Biochemist: The target is an anti-sigma factor antagonist from Actinospica, or possibly one domain of it: MTPLEVQVDRDRPQAAVVTVRGEIDLTSAPRLREALIPAVEQGTTVLELSGVDFCDSSGLRVLVEAGHTARDGATSLRLAAVSPAVMQVLELVSAVEFFAMFPDVETALKD

The starting binder is a nanobody, numbered sequentially along its chain: QVQLQESGGGLVQPGGSLRLSCAASGSTSGIIEMGWYRQVPGKERELVATITNKGVTEFADSARGRFTISRGNAKNTVYLQMNNLKPEDTAVYYCWSLSLSGKPADTWGQGTQVTVSS

Predicted structure:
């Protein structure tokens, strides 16, 4: 049983929107990875993180992998509404500037 | 590329201590986190401890209070001090690193066996 919920929405033609709720840890990170990496490989992806209330090094690893995947495949990963838990992890390793961040999904989609 | 070389594993009695070392070489400038995972045959790797490029540490519950993690002066070496070892700590211990510029983003060492046996 995992508390993480991951939804992928492709209703918009310009981007996939991946929405994540719950805790990203060693047990749940594979579920995030399985949804996020394919989306980023296929095109521009907005990752909505407002509902993430815990993130550890397992989550950081998935986010960094997704960022590299987008860069290597000439797609784009955009982080929307990054929660305090995720922001804290990114700040602890000085990785905030590695990611394109937006206050909400609608702003992230305009680009 | 980043390469990781572990050392320091071995056989120890319950209650004993071991110190694992891991040296990173190659393209190390992008490394933001290093640490240790362990794996018992037939099970998935599990986090033991990590340390960020700014010295912030994280531990699995099973390791907290018994293990410490530190970086060497050169930044490219991490140490895992394991005290009060128990039989359930028996596993292959893998050094791990995460890089913003690495390809792939994460790198694993070859592993070093730790066996805690009475």
């Amino acid at each position: 049983m995992t508390p993480l919920e991951v939804q992928v929405d492709r209703d918009r033609p310009q981007a996939a929107v991946v929405t994540v709720r719950g805790e990203i840890d060693l047990t749940s990170a594979p579920r995030l990875r399985e949804a996020l990496i394919p989306a980023v490989e296929q095109g521009t992806t907005v990752l909505e993180l407002s509902g993430v209330d815990f993130c550890d090094s397992s989550g950081l690893r998935v986010l960094v992998e997704a960022g590299h995947t987008a860069r290597d495949g000439a797609t784009s990963l955009r982080l929307a509404a990054v929660s305090p838990a995720v922001m804290q992890v990114l700040e602890l390793v000085s990785a905030v500037e590695f990611f394109a961040m937006f206050p909400d999904v609608e702003t992230a989609l305009k680009d | 590329q980043v390469q990781l070389q572990e050392s320091g594993g071995g056989l120890v009695q319950p209650g004993g201590s071991l110190r694992l070392s891991c040296a990173a070489s190659g393209s190390t400038s992008g490394i933001i986190e290093m640490g240790w995972y362990r794996q018992v045959p037939g099970k998935e790797r599990e986090l033991v401890a990590t340390i960020t490029n700014k010295g912030v540490t994280e531990f699995a519950d099973s390791a907290r209070g018994r293990f410490t993690i530190s970086r060497g002066n050169a930044k490219n070496t991490v140490y895992l001090q394991m005290n009060n070892l128990k039989p359930e700590d028996t596993a292959v211990y893998y050094c791990w690193s995460l890089s913003l510029s690495g390809k792939p983003a994460d790198t694993w060492g070859q592993g070093t066996q730790v066996t805690v046996s009475s």

Where does it sit?

Structural biologist: On a mostly helical face, where the target's hydrophobic L60, V64, V93, A95 and F98 lie beside its polar D56, R61 and H68. The nanobody's CDR1 and CDR2 meet the V93 side, while CDR3 reaches across R61, V64 and H68. All structures and binding outcomes here come from computation, not from laboratory measurement. Each change is made on the best design so far, the reference.

Biochemist: The first trial is T52N in CDR2, where threonine rests against the target's V93. Say whether it raises predicted binding.

Structural biologist: It doesn't; predicted binding is flat. Asparagine also rests on V93, so one small polar side chain seems as useful as the other. T52 stays.

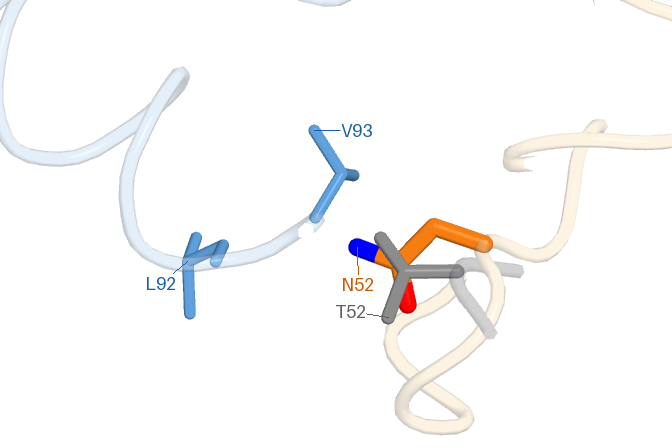
T52N near the target's L92 and V93, with the old side chain gray, the new one orange and target residues blue. The close-ups each come from a single predicted structure, whose polar contacts are dashed; a bond that most other predictions lack is treated as absent in the text.

Biochemist: T52Y replaces that same threonine beside V93. Claim: the variant and the reference are predicted to bind about equally. True or false?

Structural biologist: False; the variant is predicted to bind better and becomes the reference. Tyrosine lies against the target's S57, L60, L92 and V93 and hydrogen-bonds to the S57 backbone. The binder's K54 also gains contacts with E91 and L92. The ring probably fills space that threonine leaves empty.

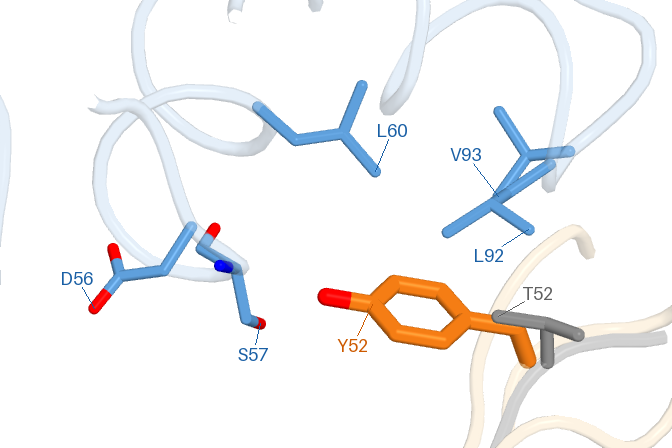
T52Y with the target's D56, S57, L60, L92 and V93.

Biochemist: Y52F removes the hydroxyl from that tyrosine, which bonds to the S57 backbone. Give me a call: keep, cut, or indifferent?

Structural biologist: Cut; predicted binding worsens. Phenylalanine still touches S57, L92 and V93, but the backbone bond and L60 contact go, as does a bond from the binder's E33 to S57. The hydroxyl likely anchors the ring.

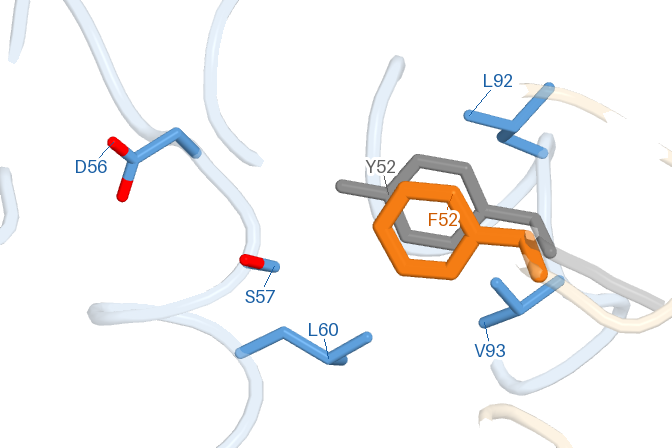
Y52F beside the target's D56, S57, L60, L92 and V93.

Biochemist: In CDR3, L98 sits against the target's L60, R61 and V64. Does L98E bring about stronger predicted binding?

Structural biologist: No, predicted binding weakens, and the variant cannot be placed reliably. Despite the nearby arginine, burying a charge against leucine and valine is probably costly. L98 stays.

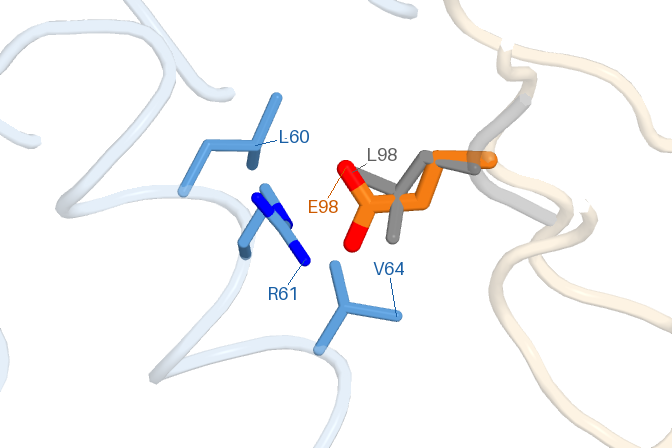
L98E with the target's L60, R61 and V64.

Biochemist: I32 in CDR1 touches the target's L60 and V93. Does predicted binding get worse or better with I32L?

Structural biologist: Worse, most likely, so I32 stays. Leucine keeps V93 but loses L60. The binder's Y52 loses its S57 bond and L60 contact, and W96 leaves R61, although CDR3 gains contacts with H68 and D72. Isoleucine's branching near the backbone may suit this spot.

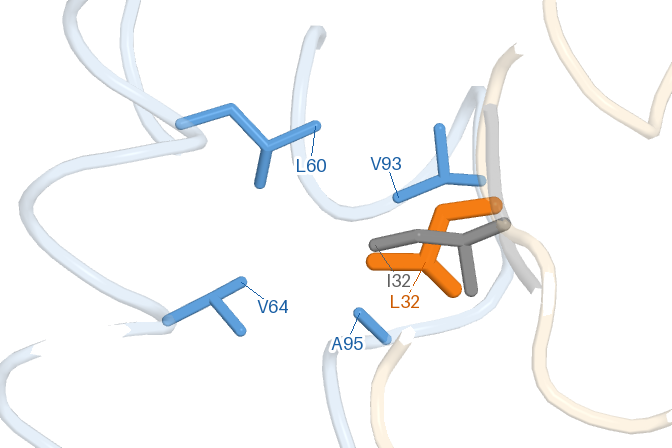
I32L among the target's L60, V64, V93 and A95.

Biochemist: L100 in CDR3 nestles among the target's V64, A95 and F98, with its backbone bonded to H68. Does L100F make the binder stickier in the model?

Structural biologist: No, it is predicted to be far less sticky, with no dependable binding arrangement. Both residues are hydrophobic, so I suspect the rigid ring is too bulky for this pocket. We keep leucine.

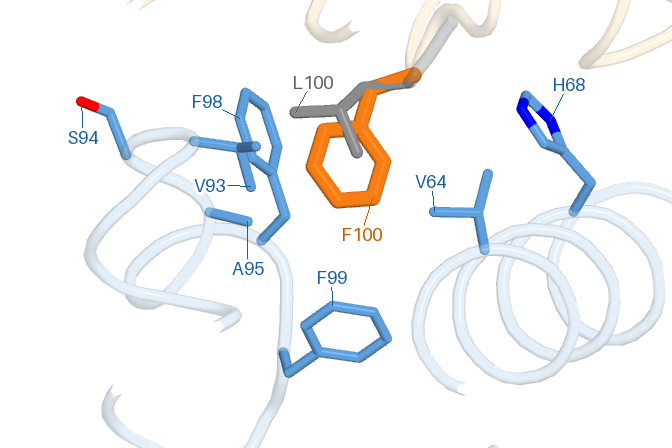
L100F with the target's V64, H68, V93, A95 and F98.

Biochemist: A105, also in CDR3, lies against the target's H68. Say whether A105Q raises predicted binding.

Structural biologist: It doesn't; it lowers it, and alanine stays. Glutamine touches both V64 and H68, but the binder's S99 loses its backbone bond to H68. The longer side chain may nudge the loop out of position.

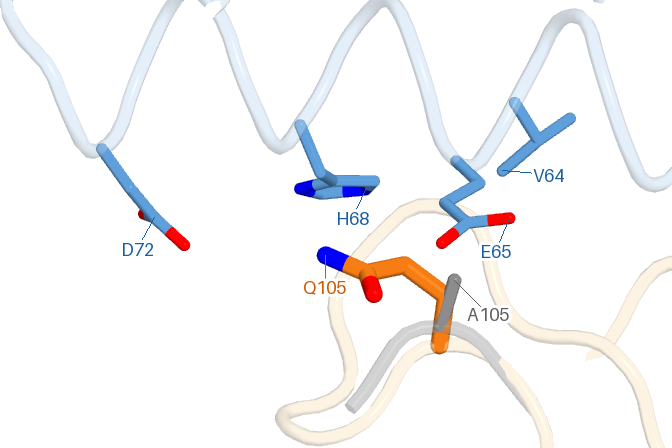
A105Q near the target's V64, E65, H68 and D72.

Biochemist: E58 in CDR2 sits close to the target's D56, another negative charge. Claim: E58I and the reference are predicted to bind about equally. True or false?

Structural biologist: False; the variant is predicted to bind worse and is dropped. Isoleucine makes no lasting contact, and Y52 loses its S57 bond and L60 contact, though the binder's D106 settles against R61. Glutamate may help organize this polar edge enough to offset the repulsion.

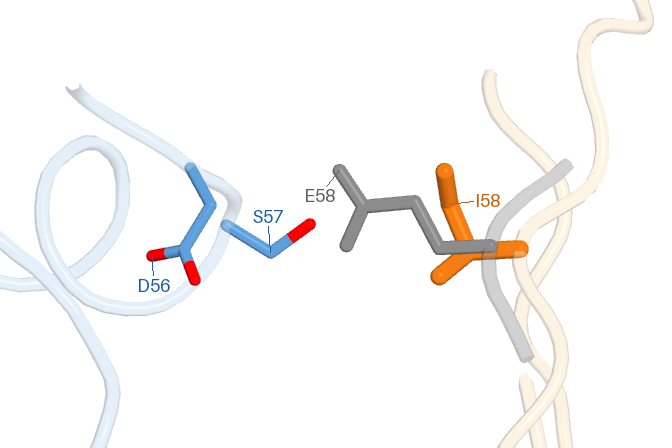
E58I beside the target's D56 and S57.

Biochemist: S101 in CDR3 only grazes the target's H68. Your call on S101H: keep, cut, or indifferent?

Structural biologist: Indifferent; predicted binding is flat, and the reference stands. Histidine also just grazes H68, suggesting that this side chain contributes little.

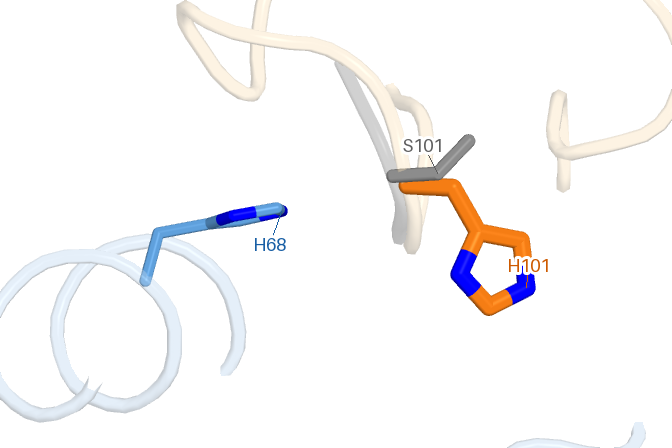
S101H with the target's H68.

Biochemist: D106 in CDR3 forms a salt bridge with the target's R61. Does D106T bring about stronger predicted binding?

Structural biologist: No; predicted binding matches the reference, which keeps D106. Threonine gives up the salt bridge and hydrogen-bonds to the target's E65, so one polar contact may compensate for the other.

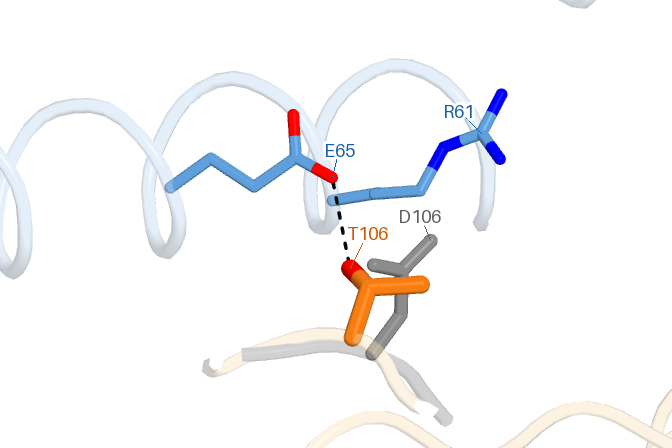
D106T with the target's R61 and E65.

Biochemist: Back to Y52, which bonds to the S57 backbone and touches L60, L92 and V93. Is predicted binding worse or better with Y52H?

Structural biologist: Worse, most likely. Histidine retains only L92 and V93, although the binder's E58 picks up a bond to S57. The smaller ring probably cannot span the same distance, so tyrosine stays.

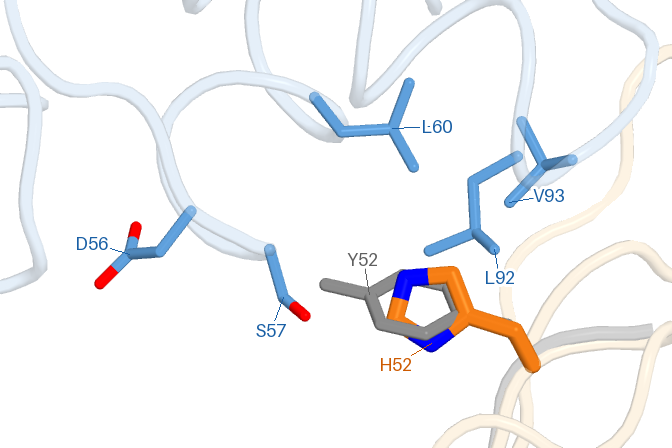
Y52H with the target's D56, S57, L60, L92 and V93.

Biochemist: P104 in CDR3 has no consistent contact with the target. Does P104R make the binder stickier in the model?

Structural biologist: Yes, it is predicted to be far stickier and becomes the reference. Arginine merely brushes H68, so its own contacts don't explain the gain. Elsewhere, the G102 backbone bonds to the target's R71, A105 meets E65 and E58 meets S57, while the L100 bond to H68 and the K103 salt bridge with D72 disappear. Removing proline's backbone constraint may let the loop settle differently.

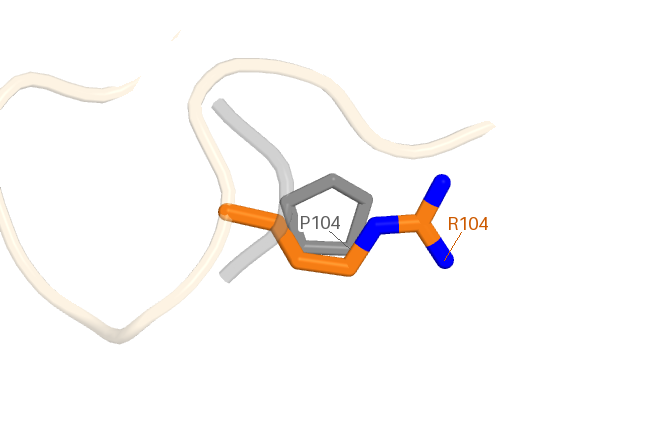
P104R, with no target residue near enough to be drawn.

Biochemist: E33 in CDR1 hydrogen-bonds to the target's S57. Say whether E33L raises predicted binding.

Structural biologist: It does, and this is the new reference. Leucine rests on S57 and L60, while the binder's Y52 and L98 give up their L60 contacts. E58 now bonds to S57, and K54 switches its bond from the target's E91 backbone to that of L92. A nonpolar side chain probably suits L60 better than a charge does.

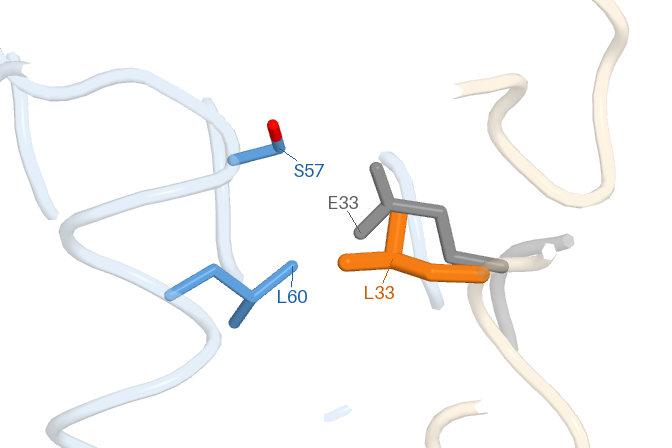
E33L with the target's S57 and L60.

Biochemist: Next door, I32 touches the target's L60 and V93. Claim: I32M and the reference are predicted to bind about equally. True or false?

Structural biologist: False; the variant is predicted to bind far worse and is dropped. Methionine touches V64 and V93 but leaves L60. L33 loses both its contacts and K54 its bond to L92, despite some gains elsewhere. As with leucine, hydrophobicity seems insufficient without isoleucine's shape.

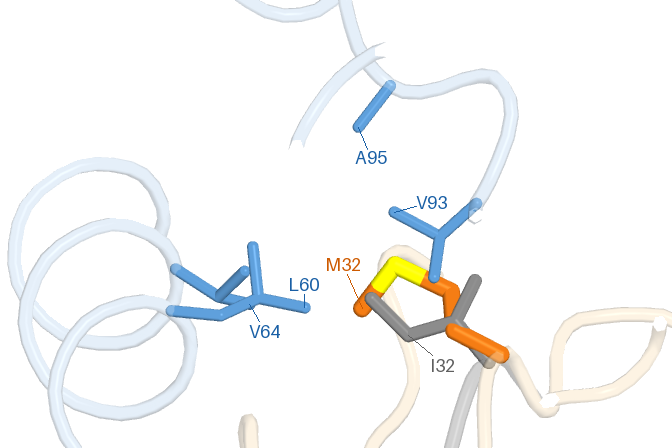
I32M among the target's L60, V64, V93 and A95.

Biochemist: R104 just brushes the target's H68. Give me a call on R104Q: keep, cut, or indifferent?

Structural biologist: Indifferent; predicted binding is flat, so arginine remains. Glutamine brushes H68 too. That suggests the earlier gain owes more to losing proline than to adding a positive charge.

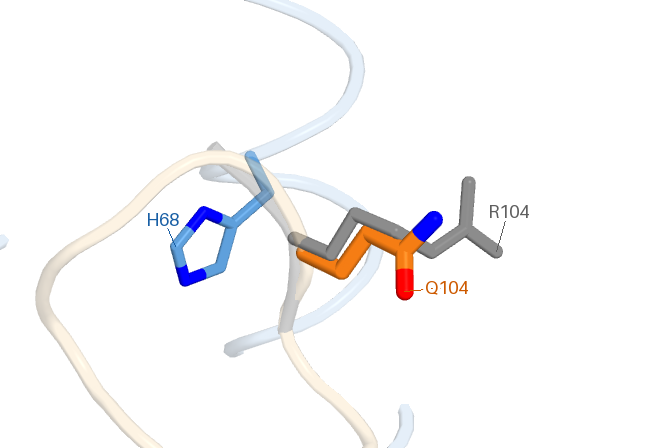
R104Q with the target's H68.

Biochemist: E58 now lies against the target's D56 and S57, bonding to both the backbone and side chain of S57. Does E58G bring about stronger predicted binding?

Structural biologist: No, predicted binding weakens sharply, and E58 stays. Glycine holds no contact, and L33 loses L60, although L98 regains it and G102 bonds to H68. Neither glycine nor isoleucine can supply side-chain hydrogen bonds, which seem to matter more here than the neighboring like charge.

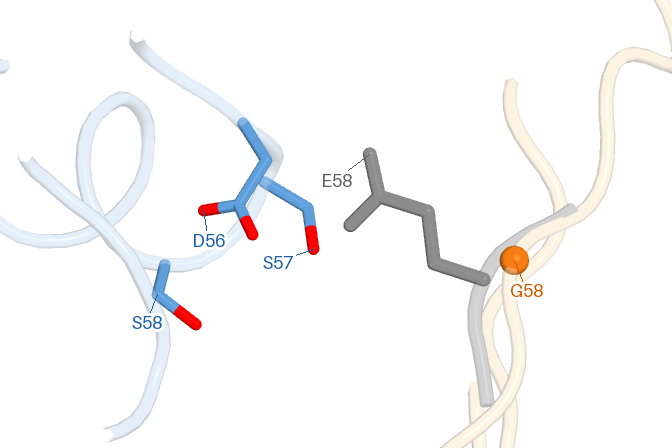
E58G near the target's D56, S57 and S58.

Biochemist: G102 in CDR3 lightly touches the target's H68 and R71. Does predicted binding get worse or better with G102L?

Structural biologist: Much worse, most likely, so glycine stays. The leucine's backbone bonds to H68, and the binder's T50 and L98 gain contacts, but L33 loses L60 and framework Y37 loses its bond to R61. The contacts don't readily explain so large a drop; the loop may need glycine's backbone freedom.

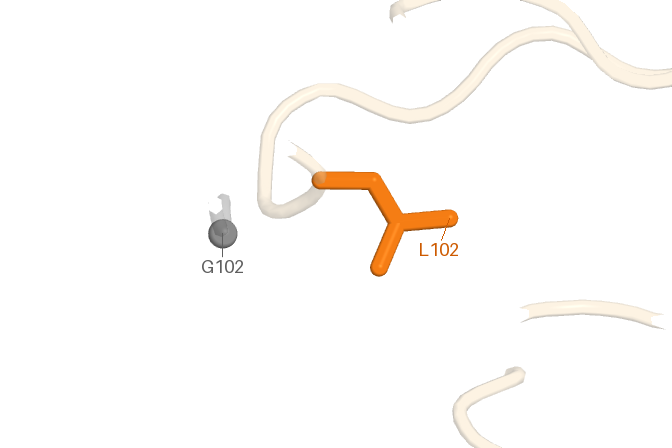
G102L, with no target residue close enough to be shown.

Biochemist: L33 rests on the target's S57 and L60. Does L33R make the binder stickier in the model?

Structural biologist: No, it is predicted to be far less sticky, and its placement becomes uncertain. We keep leucine. It outperforms residues of either charge here, which fits a preference for nonpolar packing against L60.

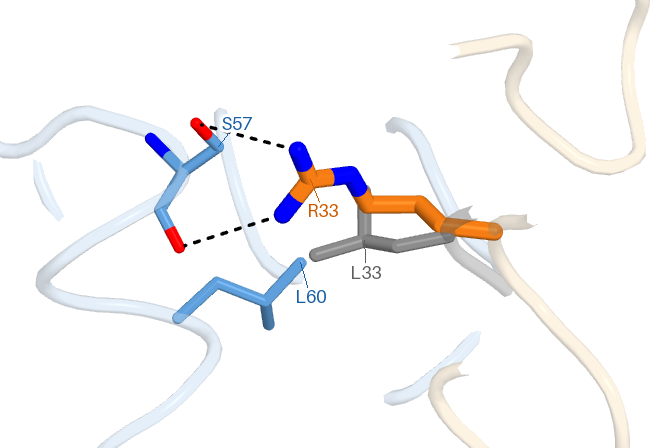
L33R with the target's S57 and L60.

Biochemist: Y52 now bonds to the S57 backbone and touches S57, L92 and V93. Say whether Y52T, restoring the starting residue, raises predicted binding.

Structural biologist: It doesn't; it lowers it, so tyrosine stays. Threonine reaches only V93. The binder's N53 and K54 recover their original bonds to V93 and S94, and L98 replaces L33 against L60. Tyrosine's reach still appears to matter alongside the later changes.

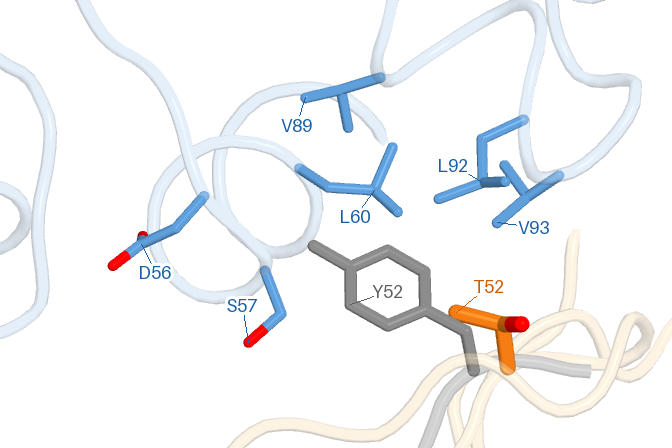
Y52T with the target's D56, S57, L60, V89, L92 and V93.

Biochemist: Which design is best overall?

Structural biologist: The one carrying E33L, T52Y and P104R, which has a confidently modelled interface and is predicted to bind far better than the start: QVQLQESGGGLVQPGGSLRLSCAASGSTSGIILMGWYRQVPGKERELVATIYNKGVTEFADSARGRFTISRGNAKNTVYLQMNNLKPEDTAVYYCWSLSLSGKRADTWGQGTQVTVSS

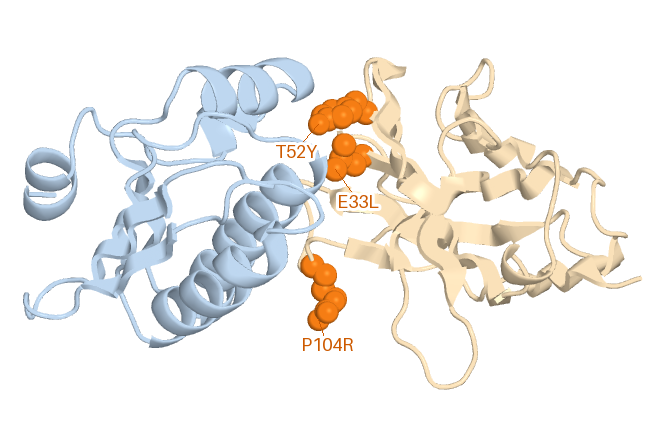
The final complex, with the target pale blue, the binder pale orange and the side chains that differ from the start as orange spheres.

Biochemist: What does this target want from a binder?

Structural biologist: The predictions favor closely fitted aliphatic side chains on its hydrophobic face: the binder's I32 against L60 and V93, L33 against S57 and L60, L98 against R61 and V64, and L100 among V64, A95 and F98. Around the target's S57 they favor hydrogen bonding, from Y52, whose ring also covers L92 and V93, and from E58.

In CDR3 they favor glycine at 102, a small residue at 105, and arginine or glutamine over proline at 104, while 101 and 106 tolerate the changes tried. They argue against charges at 33 or 98, an aromatic ring at 100, even similar hydrophobic replacements at 32, and stripping the hydrogen-bonding groups from 52 or 58.